# Fitting a helical minibinder to an acidic enzyme surface

A surface crowded with carboxylates is awkward to bind, because covering a charged group deprives it of water and the partner must offer something in return. The site considered here, on the 8-oxo-dGTP diphosphatase of Paenibacillus cremeus, posed that problem, with a few nonpolar side chains set among many glutamates.

Target sequence: MILGSDKMQLVVGAVIYNSDTDRFLCGKRYKYNKWEFIGGKVEEDETPEEALRREVIEEIGCEVKVGDMVKDVQHDNIRLLTYMCDIELGKPVLYEHEALAWIKRDELWMYDFLEADIPTVRELMEWV

Starting minibinder, 85 residues: SEEEEEDEALLQLAQRRAAEAAGVEDDEEWAEMAEELIPVIAEAVQRFKRRRREGKRSGDPERYARYKARLQVLRALIRRRQARQ

This is the structural model for those sequences.
């Protein structure tokens, strides 16, 4: 008998996109000295979309419209779901991250992203 | 303390603004109230996360628990707003 497989920790990431400039908003974490998409863990009583909207409010003070999923990534015991997003309300404020940057699609490769975010970065760079 | 009074006032402000917004039927007015509400909530969340970390670092379980509970209140306010959307 197999005692249930380890429960994956469900995490969301907001791929916040500005179509006018073809740029994505990313944040750098001081603790890891690496870049990521804004996001966090999905809490027990929320959907991934609800968690994503909540995390964006908490971390940069914005509300977003959640669009299509970009990637569903397994890395270690984490399942990271990333979604295209547009800012509907607010301007990003540096509340939690060390730095925020609007990064051009074709310059994403220049940034040292967390390993779990790399599949999403690659997907974005392949889109036209 | 002054810190505790200030933090309680901030939490109460967020709760009042959220309650006022919840009572608004007009979508445009509701969206305008959000412009004031969201920054208050975001600031409160970041401040209370910091207070909670301080409680953990200093080995102060009452402080940790207090701010964990306050964060849960703020997250409930966010959830209520999301439910209208």

Every structure and binding effect described here was predicted by computation, not measured. Each mutant was built from, and compared with, the best design so far, called the reference.

## Helix 2 and the target's Glu58

The first mutant combined Lys49Val and Arg79His. Binder Lys49, on helix 2, formed salt bridges with target Glu58 and Glu96, while Arg79, on helix 3, had no steady partner. Once these edits were made, the binder was predicted to grip far more loosely, and no reliable bound arrangement emerged. Loss of the lysine's charge pairing was the likeliest cause.

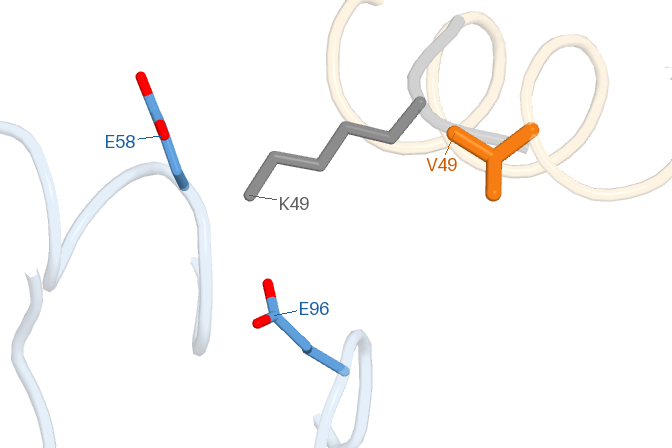
Lys49Val overlaid on the reference pose near target Glu58 and Glu96, with the old side chain gray, the new one orange and target residues blue. Only one of the repeated predictions is pictured each time, with dashes for its possible hydrogen bonds; the text counts only contacts that most of the models share.

Val24Ile altered a binder loop residue with no regular target contact, and Val45Ala shortened a helix 2 side chain lying against target Glu58. Introduced together, they improved predicted binding, and both were carried forward. Ile24 remained uninvolved, while Ala45 still met Glu58. Binder Lys49 now also rested on that glutamate, although Gln46 lost its hydrogen bonds to the target's Glu58 backbone and Glu96. The smaller alanine may have let the helix settle better, but a contribution from the loop could not be excluded.

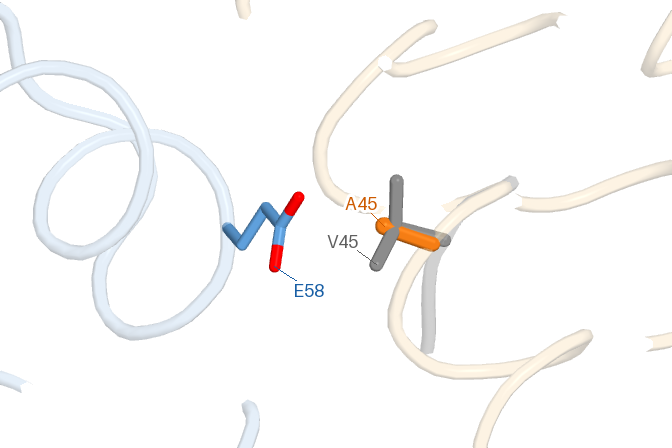
Val45Ala beside target Glu58.

Next came Gln46Arg and Arg53Asp in helix 2, where Gln46 leaned on target Tyr95 and the binder's Arg53 had no lasting contact. Applied to the reference, the pair strongly disfavored modelled binding. The complex was too uncertain to read; arginine may have fitted poorly, or the added acid may have been repelled by the site.

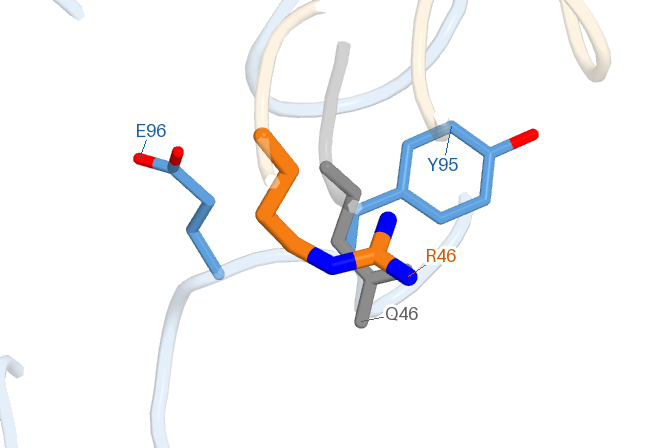
Gln46Arg with target Tyr95 and Glu96.

## The patch around target Ile57 and its flanks

Ile38Leu and Glu43His also lay in helix 2. Binder Ile38 covered target Ile57, Gly61 and Glu63, and binder Glu43 grazed target Tyr95. This mutant was classed as neutral for predicted affinity and was not kept. Leu38 held the same partners and added target Leu89, and His43 settled against Tyr95. However, binder Glu35 left Leu89 and Lys49 lost its salt bridge to target Glu96, so gains and losses may have cancelled.

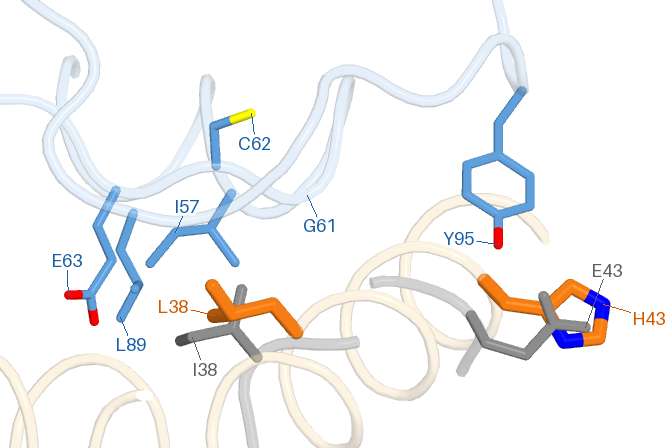
Ile38Leu and Glu43His with target Ile57, Gly61, Cys62, Glu63, Leu89 and Tyr95.

Ile38Thr put a smaller, polar residue on that patch, alongside Gln82Arg in helix 3. Binder Gln82 had hydrogen-bonded to the backbone of target Glu50 and touched target Arg53. With both edits, the expected grip was about the same, and the reference stood. Thr38 kept target Ile57 and Gly61 but not Glu63, and Arg82 found no stable partner. Binder Gln46 regained its earlier hydrogen bonds, perhaps compensating.

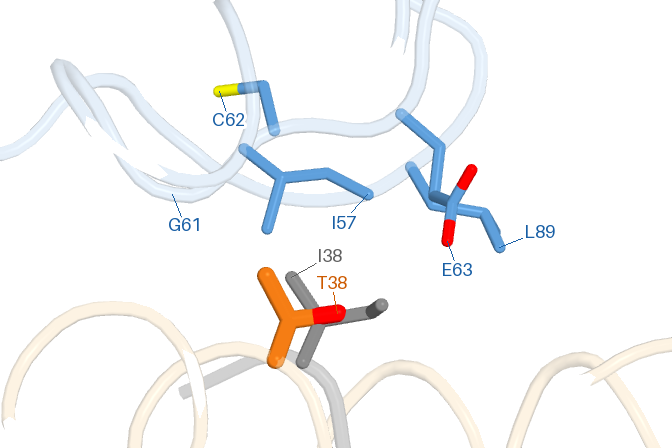
Ile38Thr with target Ile57, Gly61, Cys62, Glu63 and Leu89.

Ala42Glu replaced a helix 2 residue resting on target Tyr95, and Arg81Glu replaced a helix 3 residue salt-bridged to target Glu63. In this binder, they were a large setback for predicted binding. No dependable placement was found, plausibly because both edits pushed carboxylates toward an acidic surface.

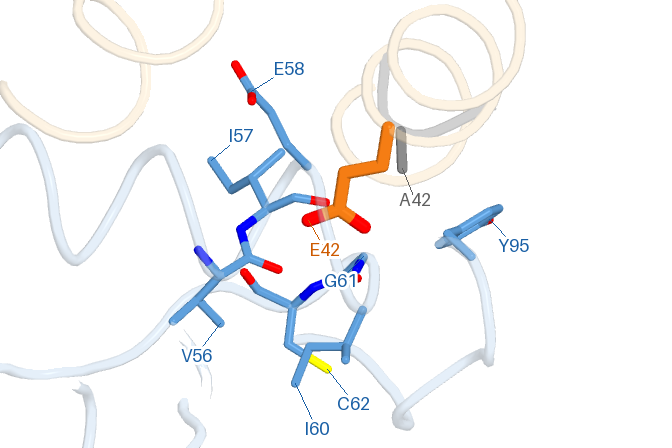
Ala42Glu overlaid on the reference pose, with target Val56, Ile57, Glu58, Ile60, Gly61, Cys62 and Tyr95.

Ala31Val and Glu43Asn changed helix 2 residues that only brushed target Leu89 and Tyr95, respectively. Together they heavily disfavored computed binding and left the binder's position unresolved. Such light original contacts did not explain the loss.

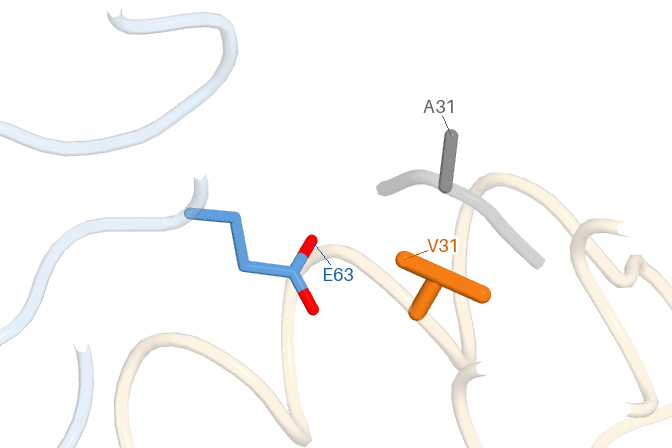
Ala31Val overlaid on the reference pose, with target Glu63.

## Helix 3 and the rim of the site

Glu35Met changed a helix 2 residue lying on target Leu89, and Arg79Lys changed a helix 3 residue that by now formed a salt bridge with target Asp45. The prediction classed this mutant as affinity-enhancing, and it became the reference. Met35 made no consistent contact, Lys79 hydrogen-bonded to the Asp45 backbone, and binder Gln82 lost its bond to target Glu50. The contacts offered no clear explanation, though removing an acid while keeping a positive charge may have eased repulsion.

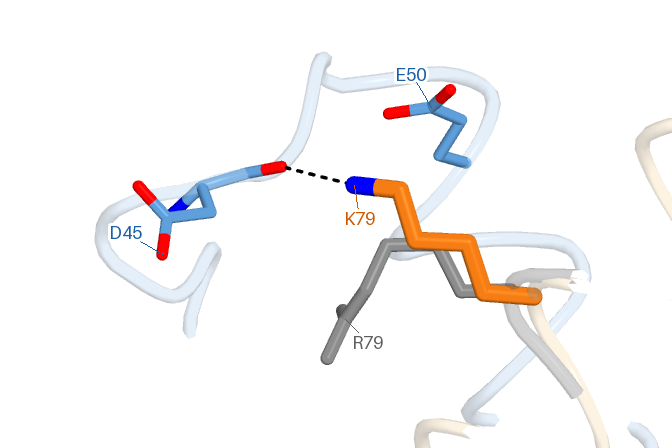
Arg79Lys with target Asp45 and Glu50.

Ile38Arg and Gln82Leu replaced the isoleucine over the target's Ile57 patch and the glutamine against target Arg53. Once they were made, the modelled grip was far looser. Yet Arg38 formed a salt bridge with target Glu63 and a hydrogen bond to the Gly61 backbone, and Leu82 lay against target Arg53 and Ile57. Position 38 no longer covered Ile57, and binder Arg81 stopped resting on Glu63, so the new contacts may have displaced more useful ones.

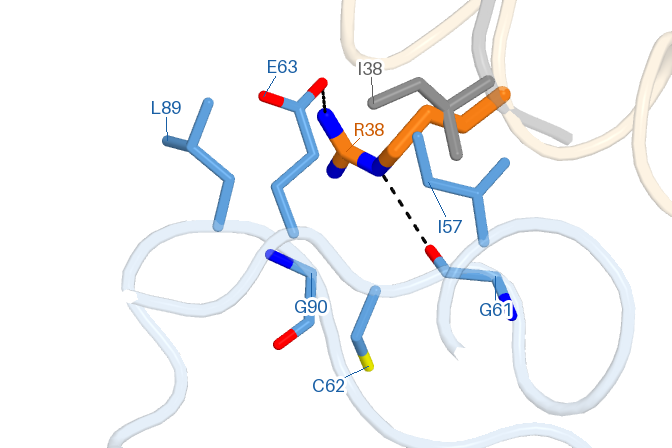
Ile38Arg with target Ile57, Gly61, Cys62, Glu63, Leu89 and Gly90.

In helix 3, Val73Leu altered a residue without a target partner, and Arg81Tyr altered the arginine paired with target Glu63. Their introduction set predicted binding back. Leu73 stayed out of contact, while Tyr81 hydrogen-bonded to Glu63 and leaned on target Ile57, which binder Ile78 no longer touched. A neutral hydroxyl was probably a poor substitute for a positive charge here.

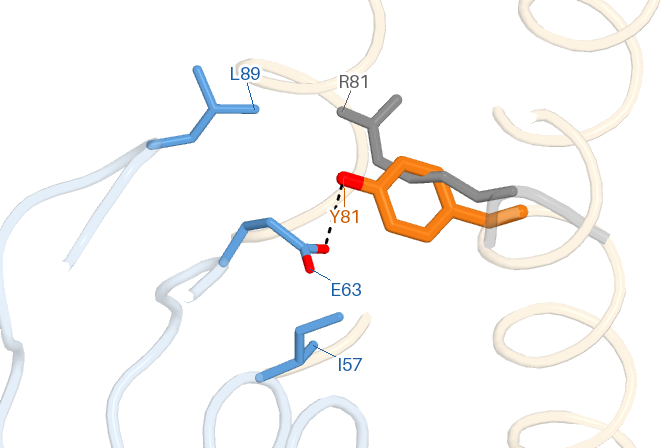
Arg81Tyr with target Ile57, Glu63 and Leu89.

Leu71His, at a helix 3 position lacking steady contact, was paired with Gln82Leu, opposite target Arg53. Applied to the reference, they sharply disfavored predicted binding. Leu82 spread over target Arg53, Arg54 and Ile57, and His71 grazed target Glu58. Binder Ala45 and Lys49 both lost hold of Glu58, which may have outweighed new salt bridges elsewhere.

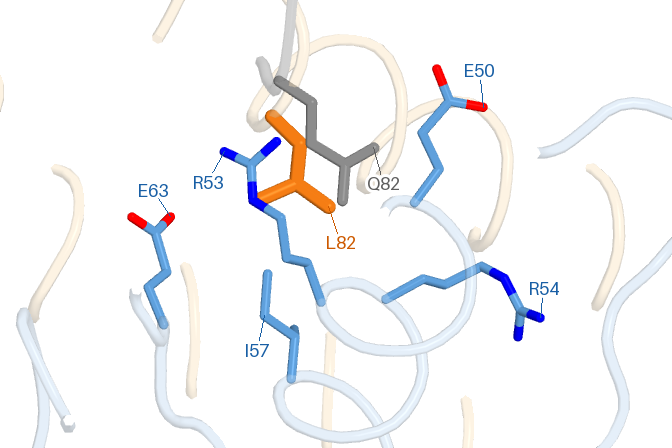
Gln82Leu with target Glu50, Arg53, Arg54, Ile57 and Glu63.

Another mutant joined Ile38Arg, on the target's Ile57 patch, with Leu71His, where the leucine had no regular partner. It was classed as greatly reducing computed affinity and gave no trustworthy complex. Both edits had appeared in poor mutants before, so either could have been responsible.

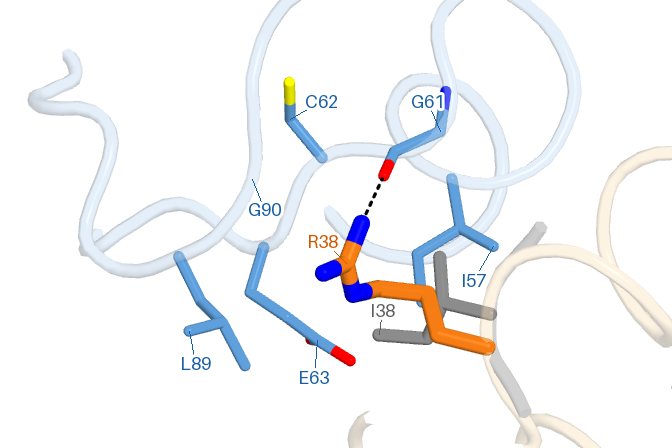
Ile38Arg among target Ile57, Gly61, Cys62, Glu63, Leu89 and Gly90.

Met33Leu changed a noncontacting helix 2 residue, while Gln82Leu again replaced the glutamine on target Arg53. With these edits, the binder was expected to hold more loosely. Leu33 found no partner, and Leu82 touched target Arg53, Ile57 and Glu63. Every mutant carrying Leu82 had lost ground, suggesting that this charged rim suited a polar residue, although the edit was never tried alone.

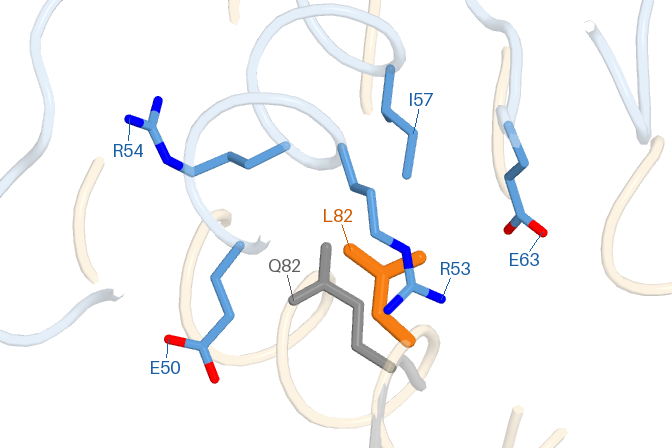
Gln82Leu among target Glu50, Arg53, Arg54, Ile57 and Glu63.

## Target Glu63 and the wider acidic surface

Glu43Gln neutralized the binder glutamate that skimmed target Tyr95, and Arg81Met replaced the arginine bridging to target Glu63. The combination was a setback for modelled binding. Gln43 still only skimmed Tyr95, Met81 scarcely reached target Ile57, and binder Ile38 lost contact with Glu63. The missing salt bridge seemed the likeliest cost.

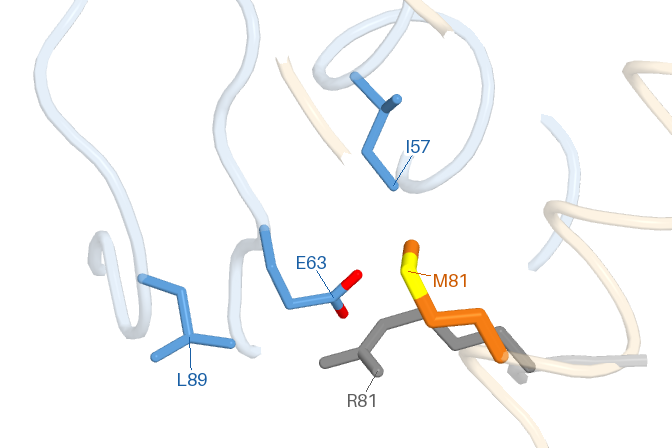
Arg81Met with target Ile57, Glu63 and Leu89.

Ile38Leu returned with Pro39Arg, editing the residue over target Ile57, Gly61 and Glu63 and its helix 2 neighbor, which lightly touched target Tyr95. The pair disfavored predicted binding. Leu38 added target Cys62 and Leu89, while Arg39 remained marginal. Since Leu38 had been tolerated earlier, replacing the proline may have reshaped the helix unhelpfully, though the contacts did not show this.

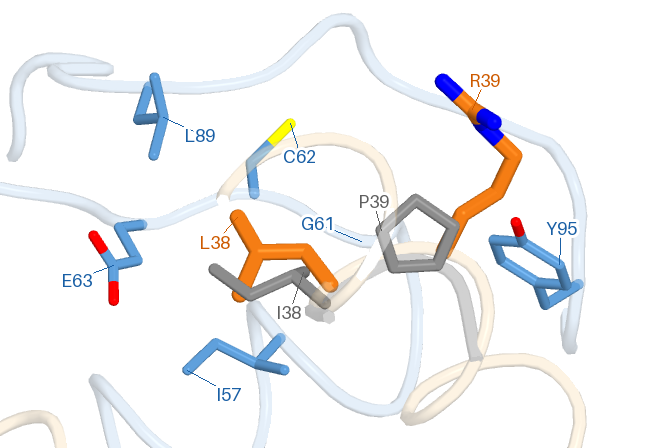
Ile38Leu and Pro39Arg with target Ile57, Gly61, Cys62, Glu63, Leu89 and Tyr95.

Arg75Glu and Arg81Asn both lay in helix 3. Binder Arg75 bridged to target Glu43 and Glu58 while lying against the like-charged target Arg54, and Arg81 paired with target Glu63. The mutant was classed as strongly reducing predicted affinity, with no credible docked structure. Reversing one charge and removing the other probably traded attraction for repulsion.

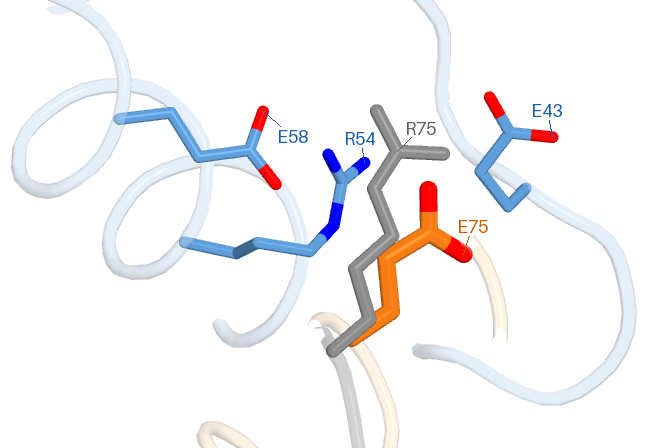
Arg75Glu with target Glu43, Arg54 and Glu58.

Lys79Ala and Arg81Met replaced the binder residues bonded to the target's Asp45 backbone and Glu63 side chain. Once both were made, the computed grip was looser. Ala79 had no steady contact, Met81 only brushed target Ile57, and binder Ile38 again left Glu63. New hydrogen bonds between binder Gln82 and target Arg53 apparently could not make up for the lost positive charges.

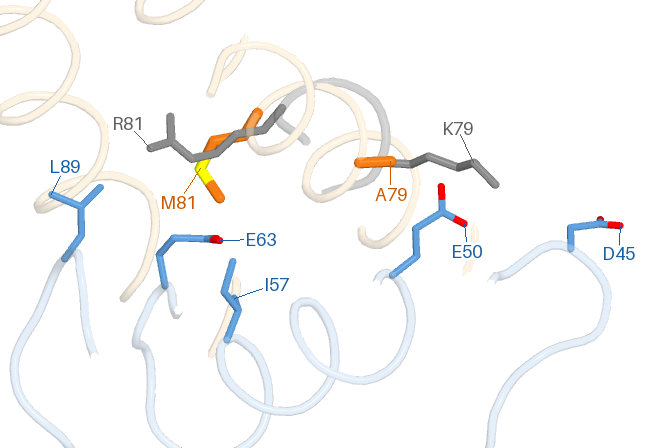
Arg81Met and Lys79Ala with target Asp45, Glu50, Ile57, Glu63 and Leu89.

## The interface as a whole

The best design carried Val24Ile, Glu35Met, Val45Ala and Arg79Lys. It was predicted to bind far better than the start, with a confidently modelled interface.

Final sequence: SEEEEEDEALLQLAQRRAAEAAGIEDDEEWAEMAMELIPVIAEAAQRFKRRRREGKRSGDPERYARYKARLQVLRALIKRRQARQ

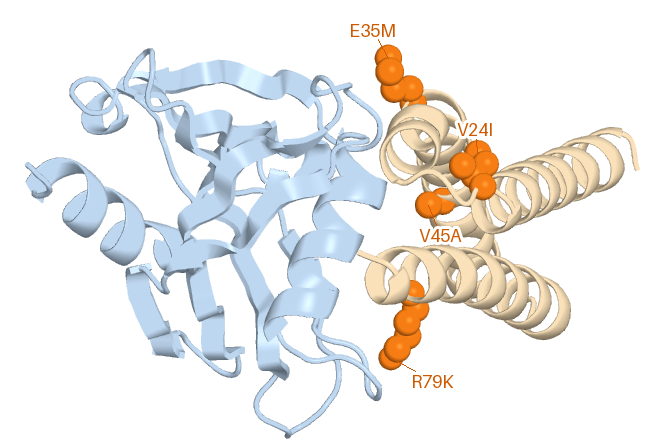
The final complex, with the target pale blue, the binder pale orange and side chains that differ from the start as orange spheres.

The predictions favored positive side chains facing the target's acids: binder Lys49 at target Glu55, Glu58 and Glu96, binder Arg75 at target Glu43 and Glu58, and binder Arg81 at target Glu63. Binder Lys79 added a hydrogen bond to the target's Asp45 backbone. Among these charges, binder Ile38 and Ile78 covered target Ile57, the small Ala45 sat against target Glu58, and binder Ala42 and Gln46 met target Tyr95. Position 38 appeared to suit a modest, uncharged side chain, and position 82 a polar one.

Because edits always came in pairs, these individual preferences remained inferences. On that footing, the predictions argued against adding acids to the binding face, removing the charges at binder positions 49, 75 and 81, or placing arginine at 38, histidine at 71 or leucine at 82, even where the edit created new contacts.